# Editing a nanobody against a CENP-V/GFA domain-containing protein

The target is a CENP-V/GFA domain-containing protein from leotiomyceta.

Target sequence: MSEGGCFCGKVRYSISGEPVTTALCHCLDCRKISGSTYSTNMLVKEDDFKVLSGNAKTISKTADSNKTITSHFCGDCGSTMWRDGPTFPGLKILKVGTLDDVDALAKAKPTVELFAPTRVEWVNEIPGAAQKQTMS

Starting nanobody, numbered sequentially along the chain: QVQLVESGGGLVQAGDSLRLSCAASGRTESVFLMGWFRQAPGKERERVASINIVTGGTDYADSVKGRFTISRDNAKRTLYLQMNTLKPEDTAVYYCAALDTLFNEYWGQGTQVTVSS

In silico complex, binder last:
């Protein structure tokens, strides 16, 4: 079992078990959500995910498939901690950088990079990771 | 590689029911999401229903909610689509699809469903 939360500590969560997969996403939405070159994500089973305290605020966007994706963030400090929606039913898309374990990112080497053609030119590919044009 | 083979299509009348099957074989252990898509002549392929085979979570297109049910028999490695109260608008080639943990997509050859008025 691992714990994480937002920058200010008001929203706390736990995860258990192994993630379904771990991915970088280079899409433009992930850039805006993270304020960074890409997002680092674990796809975790919803039954393995639990909010321990606090209430995340949400914002939703409708994807091209006419399906909503929802970001869960702290309304006080702004940290985005996970996303979910009908595209990946039964899963939470966890932002790995919000885990408390200082080694969480090192342990979560992504096996796939999504929206790879959008990767910022000065960012190298992860060796051995699958390179996908879109999300699928 | 994952191989998907659909069956169960055919010609039926409006109001009838039909059950599609998709047999999965090969290296299926890393597949976490499966679904049914359909494509009518002259239209884009659209998602009909999906199931997370790890958790059992499902999602349906609005046009089929309450009429179609997706399910999976893990022992037989078979995905099903139960289609009730069929309408002429449901006429399409139906495809089984799977997604693995490296986001590789696998598609079946499709099975024709024709619903006459």
């Amino acid at each position: 079992m691992s714990e994480g939360g937002c920058f200010c500590g008001k929203v706390r969560y736990s995860i258990s078990g192994e993630p379904v997969t771990t991915a970088l996403c280079h899409c433009l939405d992930c850039r805006k959500i993270s304020g960074s070159t890409y997002s680092t994500n674990m796809l975790v089973k919803e039954d393995d995910f639990k909010v321990l305290s606090g209430n995340a605020k949400t914002i939703s966007k409708t994807a091209d498939s006419n399906k909503t994706i929802t970001s869960h963030f702290c309304g006080d400090c702004g940290s985005t901690m996970w996303r979910d929606g009908p595209t990946f039913p039964g899963l939470k898309i966890l932002k790995v950088g919000t885990l408390d374990d200082v080694d969480a990112l090192a342990k979560a080497k992504p096996t796939v990079e999504l929206f790879a053609p959008t990767r910022v030119e000065w960012v190298n590919e992860i060796p051995g990771a699958a390179q996908k044009q879109t999300m699928s | 590689q994952v191989q998907l083979v659909e069956s169960g299509g055919g010609l039926v009348q409006a109001g009838d029911s039909l059950r599609l099957s998709c047999a999965a074989s090969g290296r299926t252990e890393s597949v976490f999401l499966m679904g049914w898509f359909r494509q009518a002549p002259g239209k884009e392929r659209e998602r009909v229903a999906s199931i997370n085979i790890v958790t059992g979570g499902t999602d349906y297109a609005d046009s089929v909610k309450g009429r179609f049910t997706i399910s999976r028999d893990n022992a037989k490695r078979t995905l099903y689509l139960q289609m009730n109260t069929l309408k002429p608008e449901d006429t399409a080639v139906y495809y089984c699809a799977a997604l693995d943990t490296l986001f590789n997509e696998y598609w079946g050859q499709g099975t024709q469903v024709t619903v006459s008025s």

All structures and binding changes described here are computational predictions, not laboratory measurements.

## Trial 1: L102I

Each trial is compared with the best design so far, called the parent. L102I edits the binder's CDR3, where Leu102 rests against target Thr111. The predicted outcome is no real change in binding. Ile102 touches target Ala130 instead, and binder Thr101 loses its packing against target Thr21. The position seems to accept either hydrophobic isomer, and the starting design remains the parent.

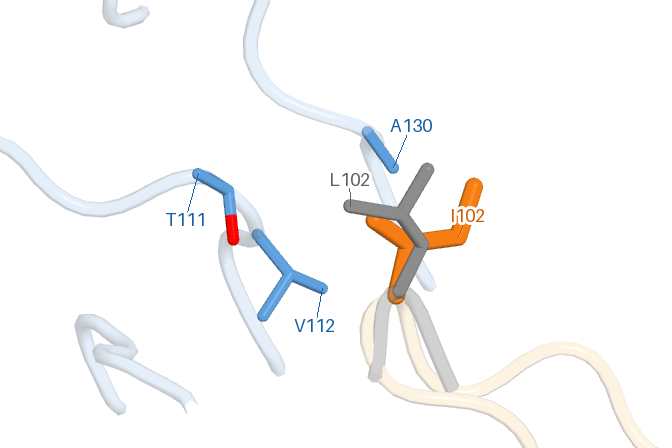
L102I near target Thr111, Val112 and Ala130, with the old side chain in gray, the new one in orange and target residues in blue. Dashes in these pictures mark polar contacts in a single prediction; the text goes by what most predictions agree on, which may be fewer bonds.

## Trial 2: F32T

Binder Phe32, in CDR1, lies against a hydrophobic patch formed by target Val20, Leu43, Phe88 and Leu91. With F32T, the binder is predicted to grip the target far less well. No reliable bound arrangement emerges, so the new contacts are unknown. A small, partly polar threonine probably cannot cover the surface that the ring buried. Phe32 stays.

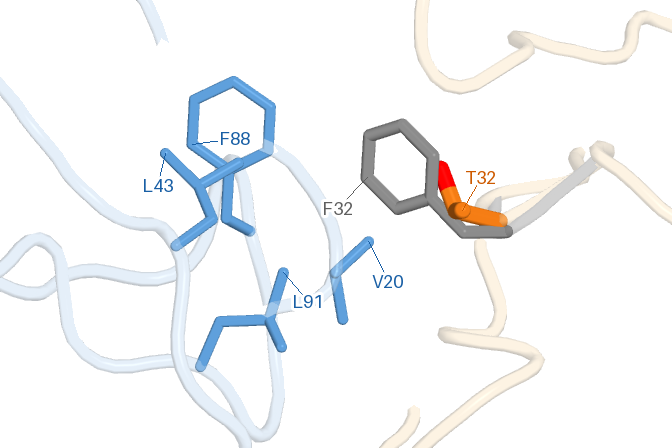
F32T superimposed on the parent's pose, with target Val20, Leu43, Phe88 and Leu91.

## Trial 3: L33R

L33R puts a long, charged side chain in place of CDR1's Leu33, which packs against target Pro89. Predicted binding goes down. Arg33 hydrogen-bonds to target Ser136 and the backbone of Thr87, but leaves Pro89. Binder Asn52 and Leu99 gain contacts with target Leu91 and Ser136, respectively. The new bonds may not repay the cost of removing water from a charged group and giving up nonpolar packing. The edit is dropped.

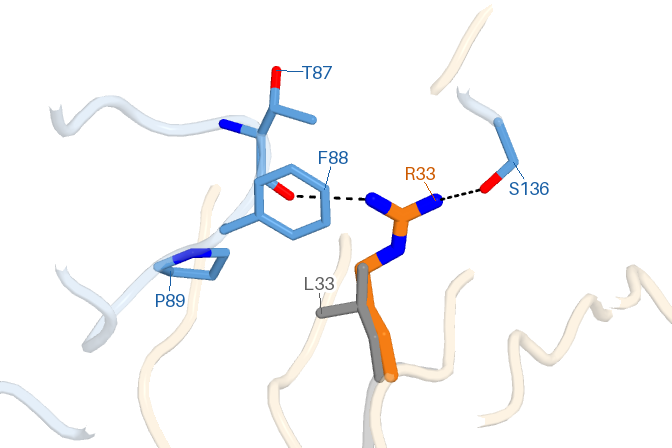
L33R with target Thr87, Phe88, Pro89 and Ser136.

## Trial 4: D59E

D59E lengthens the acidic side chain of Asp59, a CDR2 residue that touches target Pro86. The variant's predicted affinity roughly matches the parent's. Glu59 keeps Pro86 and also reaches target Pro89, but this added contact appears to be worth little. Asp59 is retained.

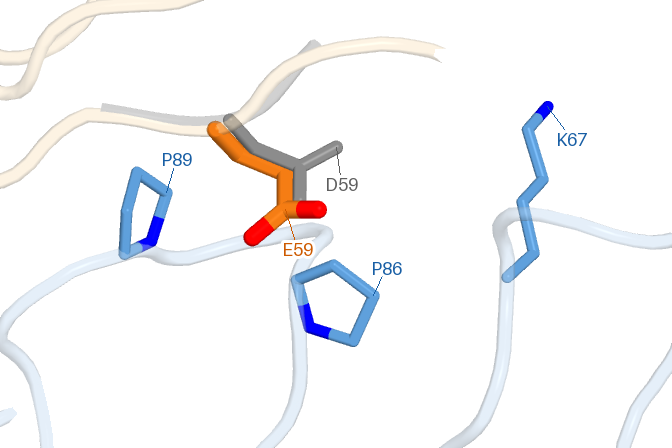
D59E with target Lys67, Pro86 and Pro89.

## Trial 5: T101Y

In CDR3, Thr101 packs against target Val20 and Thr21 and forms a backbone hydrogen bond with Thr21. T101Y greatly weakens predicted binding, and the variant cannot be placed on the target with confidence. A backbone bond requires close approach, which a bulky tyrosine ring may prevent. The parent is unchanged.

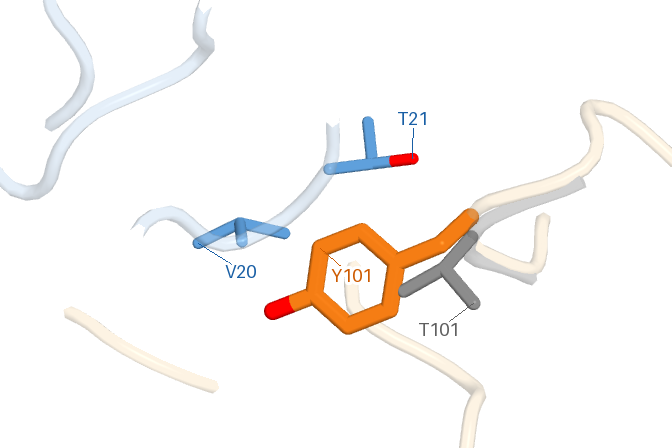
T101Y superimposed on the parent's pose, with target Val20 and Thr21.

## Trial 6: L33M/E105R

This trial pairs an edit at Leu33, the CDR1 residue against target Pro89, with a charge reversal at CDR3's Glu105, which touches and hydrogen-bonds to target Ser136. The outcome of L33M/E105R is a predicted gain in binding.

Met33 keeps Pro89 and adds target Phe88, while Arg105 only grazes Ser136. Binder Thr55 gains a hydrogen bond to the Pro89 backbone and packing against target Gly90. Flexible, nonpolar methionine may fit this target loop better, although the gain cannot be assigned to either edit alone. Both are carried forward in the new parent.

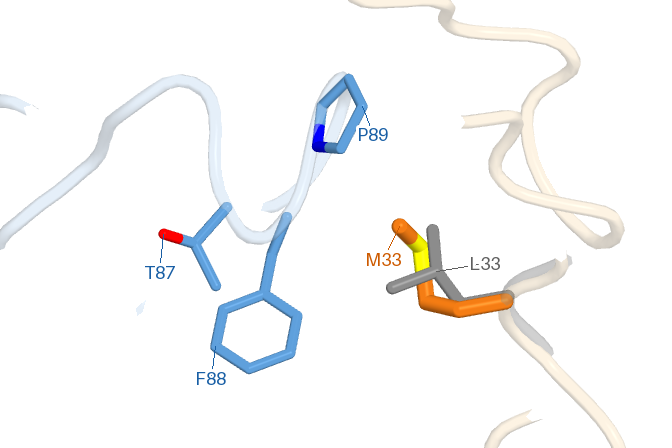
L33M with target Thr87, Phe88 and Pro89.

## Trial 7: F32V

F32V places a small, wholly nonpolar side chain where binder Phe32 meets target Val20, Leu43, Phe88 and Leu91. The modelled grip on the target is much weaker, with no dependable pose. Valine resembles threonine in shape but has no hydroxyl, so their shared result suggests that lost bulk matters more than polarity. The edit is discarded.

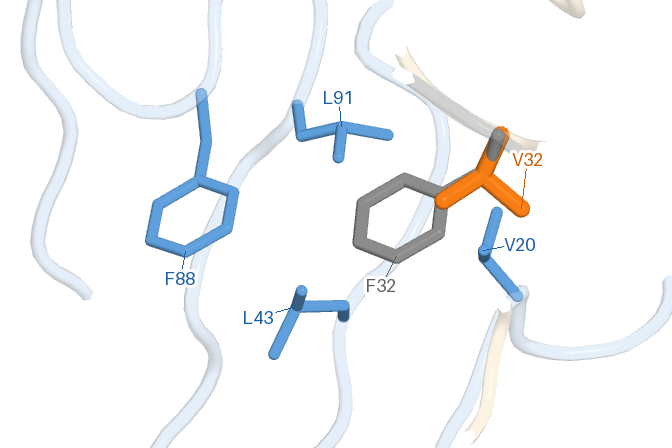
F32V with target Val20, Leu43, Phe88 and Leu91.

## Trial 8: N52Y/T55I

Binder Asn52 and Thr55, both in CDR2, hydrogen-bond to the backbone of target Pro89. Asn52 also packs on that proline, and Thr55 on target Lys45 and Gly90. With N52Y/T55I, expected binding drops steeply, and the complex has no trustworthy arrangement. Isoleucine has no side-chain hydrogen-bond donor, and tyrosine holds its donor much farther out, so the loop may lose its attachment. The two effects cannot be separated, and neither edit is kept.

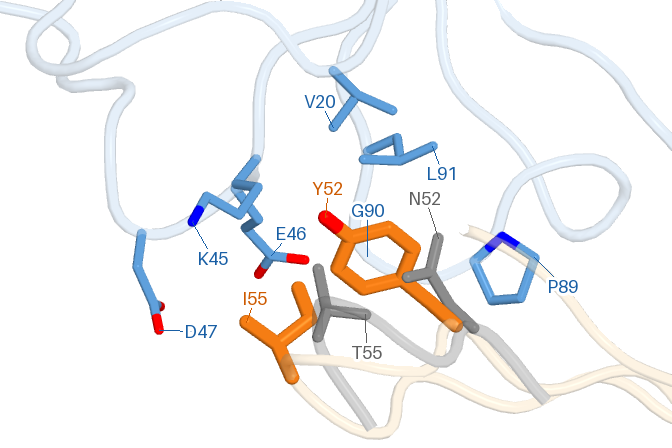
N52Y/T55I with target Val20, Lys45, Glu46, Asp47, Pro89, Gly90 and Leu91.

## Trial 9: F32L/G57K

F32L/G57K replaces the binder's ring on the hydrophobic patch and adds a side chain at CDR2's Gly57, which just brushes target Pro89. Predicted affinity falls below the parent's.

Leu32 retains only target Phe88. Lys57 forms a salt bridge with target Glu46 and packs on Pro89 and Gly90. Binder Val54 and Thr55 pick up target Val20 and Leu91, respectively, while binder Thr101 loses its packing. The new contacts probably fail to make up for poorer coverage of the patch. The parent stands.

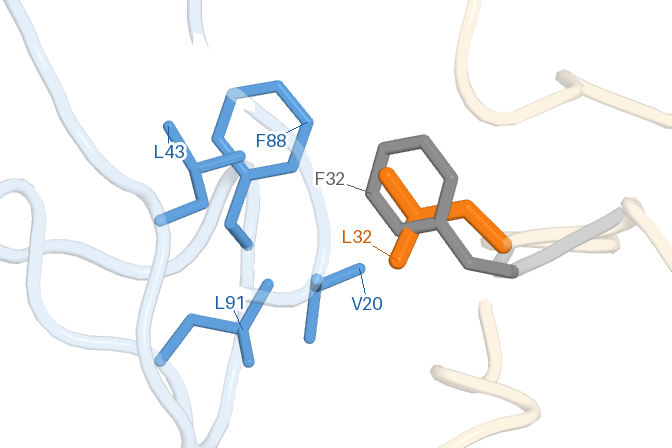
F32L with target Val20, Leu43, Phe88 and Leu91.

## Trial 10: S50R/T101S

Binder Ser50, in CDR2, lightly touches target Pro86 and Pro89, while binder Thr101 lies against target Val20 and Thr21. S50R/T101S weakens predicted binding.

Arg50 packs on target Thr87 and hydrogen-bonds to its backbone, but binder Thr55 loses its bond to Pro89. Ser101 keeps the backbone bond to Thr21 without threonine's packing. The large arginine may disturb CDR2, though this pair does not reveal which edit is responsible. Both are dropped.

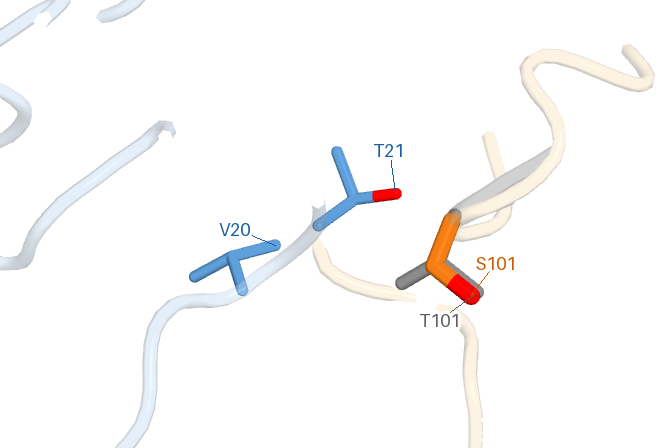
T101S with target Val20 and Thr21.

## Trial 11: F103Y

F103Y adds a hydroxyl to CDR3's Phe103, which nestles among target Thr21, Phe88, Val112, Leu114, Lys132 and Met135. The outcome is a large predicted loss of binding. Tyr103 keeps all these neighbors except Thr21, so the contacts alone hardly explain the size of the effect. Plausibly, the hydroxyl is forced into a snug, largely nonpolar site without a hydrogen-bond partner. Phe103 stays.

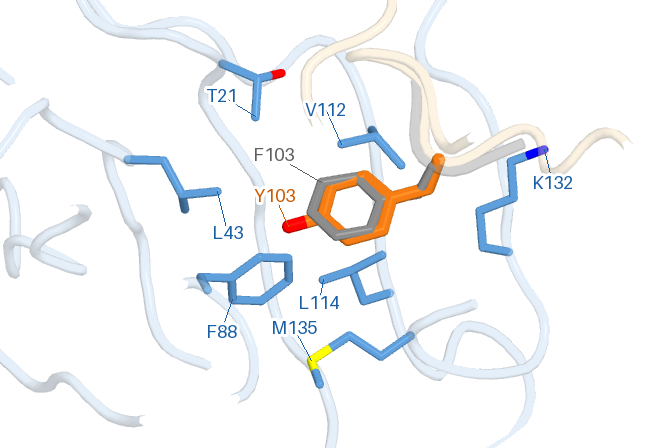
F103Y with target Thr21, Leu43, Phe88, Val112, Leu114, Lys132 and Met135.

## Trial 12: F103L/R105I

This pair makes the same Phe103 aliphatic and replaces binder Arg105, which barely reaches target Ser136. With F103L/R105I, the binder is expected to hold the target far more weakly.

Leu103 keeps target Phe88, Val112 and Leu114 but loses Thr21, Lys132 and Met135, while Ile105 packs on Ser136. Binder Leu99 gains target Phe88, and binder Leu102 forms a backbone bond to Lys132. However, binder Phe32 loses target Leu43, and binder Thr55 loses its hydrogen bond and its Gly90 contact. An underfilled site at 103 is a likely cause, although R105I may contribute. Neither edit is kept.

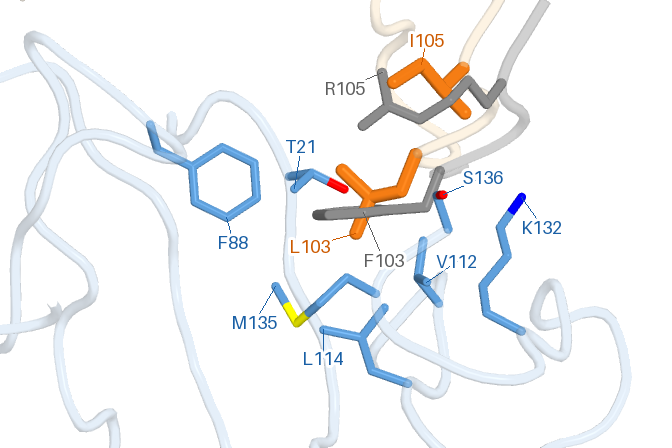
F103L/R105I with target Thr21, Phe88, Val112, Leu114, Lys132, Met135 and Ser136.

## Trial 13: F32L

Here F32L alone replaces the binder's ring against target Val20, Leu43, Phe88 and Leu91. Predicted binding goes down sharply. Leu32 again holds only Phe88 and binder Thr101 loses its packing, while binder Val54 and Leu99 gain target Val20 and Ser136, respectively.

Even a sizable aliphatic side chain seems unable to span the patch, and the edit is rejected. The same parent lost less with F32L/G57K, which suggests that Lys57 partly compensated, perhaps through its salt bridge.

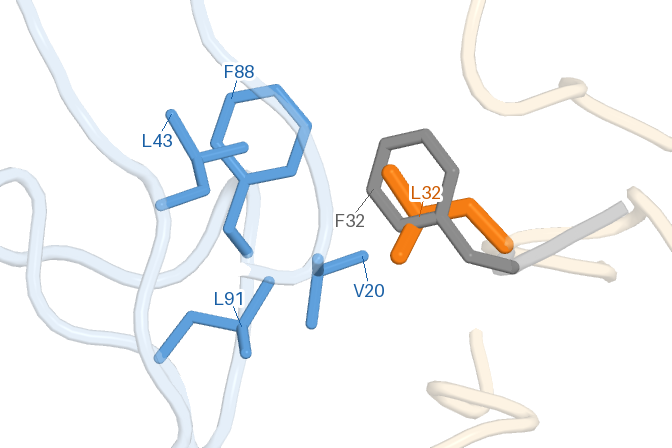
F32L with target Val20, Leu43, Phe88 and Leu91.

## Trial 14: D59L

D59L removes the charge from binder Asp59, beside target Pro86. The variant's computed affinity is lower than the parent's. Leu59 still touches Pro86, binder Arg105 now packs on target Ser136, and framework Arg47 is no longer close to the like charge of target Lys67.

These contacts do not explain the loss. Since glutamate was tolerated, an acidic or at least polar group may suit this position. Asp59 is retained.

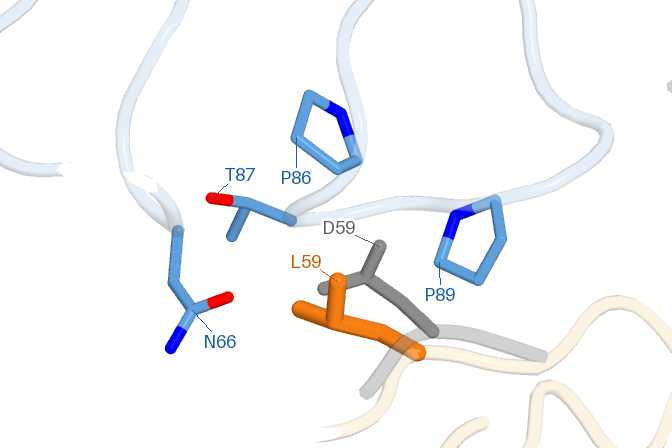
D59L with target Asn66, Pro86, Thr87 and Pro89.

## Trial 15: F32I/V54T

F32I/V54T changes both Phe32, on the hydrophobic patch, and CDR2's Val54, which packs against target Lys45. The pair greatly weakens modelled binding.

Ile32 touches only target Val20, and Thr54 scarcely meets Lys45. Binder Thr55 loses its hydrogen bond, and binder Thr101 its packing. The result fits the other losses on removing Phe32, but the share due to V54T is unknown. The parent is unchanged.

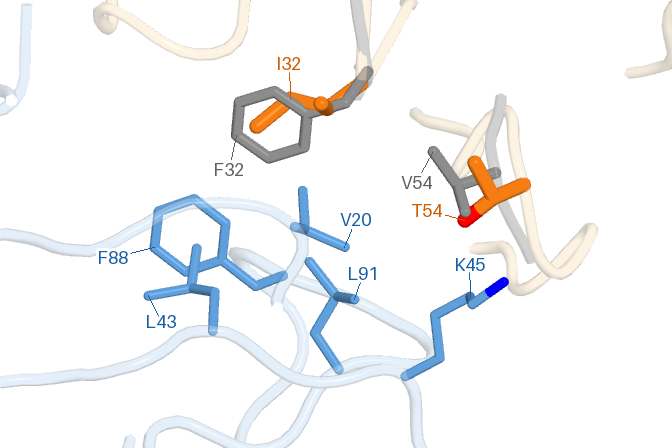
F32I/V54T with target Val20, Leu43, Lys45, Phe88 and Leu91.

## Trial 16: N52T

Binder Asn52 packs on target Pro89 and hydrogen-bonds to its backbone. The outcome of N52T is a predicted gain in binding. Thr52 preserves the hydrogen bond and shifts its packing to target Leu91. Threonine probably suits this spot because it offers a hydroxyl for the backbone and a methyl group for the edge of the hydrophobic patch. This variant becomes the parent.

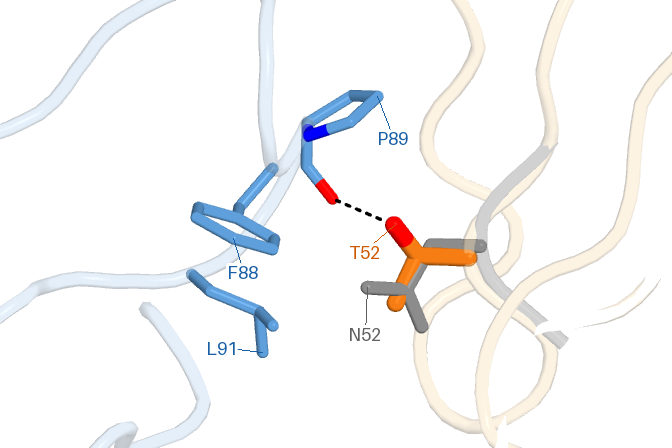
N52T with target Phe88, Pro89 and Leu91.

## Trial 17: T101N

T101N puts an amide on the CDR3 residue that packs against target Val20 and Thr21 and hydrogen-bonds through its backbone to Thr21. The binder is predicted to grip the target about as well as before. Asn101 loses the packing but keeps the backbone bond. Given the result with tyrosine, staying compact enough to allow that bond seems more important than the packing. Thr101 stays.

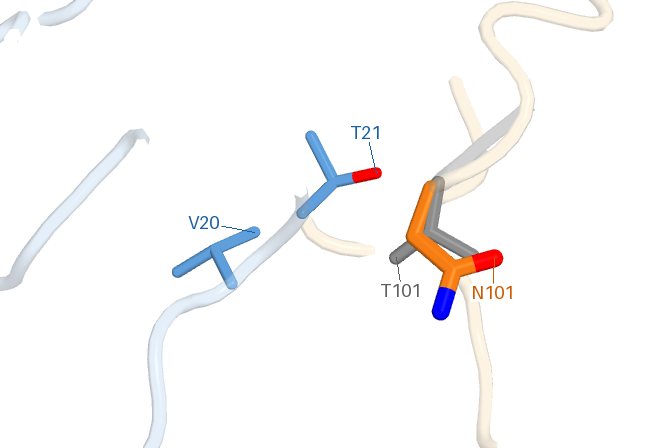
T101N with target Val20 and Thr21.

## The final design

The best design carries L33M/N52T/E105R. It has a confidently modelled interface and is predicted to bind much better than the starting nanobody.

Final sequence: QVQLVESGGGLVQAGDSLRLSCAASGRTESVFMMGWFRQAPGKERERVASITIVTGGTDYADSVKGRFTISRDNAKRTLYLQMNTLKPEDTAVYYCAALDTLFNRYWGQGTQVTVSS

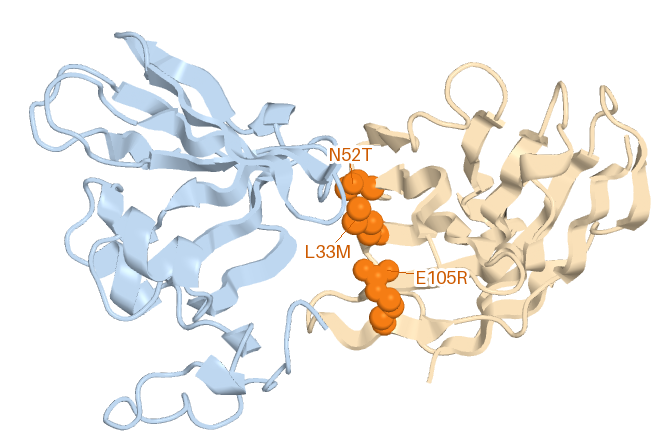
The final complex, with the target in pale blue, the binder in pale orange and side chains that differ from the start as orange spheres.

## What this target wants from a binder

The predictions favor phenylalanine at binder positions 32 and 103. Phe32 covers target Val20, Leu43, Phe88 and Leu91, while Phe103 sits among Phe88, Val112, Leu114, Lys132 and Met135. Every variant that replaced either ring scored as a predicted loss, so avoid smaller side chains at these positions and an added hydroxyl at 103.

Around the target's Pro89 loop, the predictions favor compact hydrogen-bond donors, with threonine at binder positions 52 and 55, and a nonpolar residue at 33. Met33 is supported only together with Arg105. Variants with arginine at 33 or 50 fared worse despite new hydrogen bonds, whereas lysine at 57 merits a test on its own.

Binder position 101 appears to need a compact residue that preserves the backbone bond to target Thr21, so avoid a bulky ring there. Position 102 accepts leucine or isoleucine, and at 59 the predictions favor aspartate or glutamate over leucine.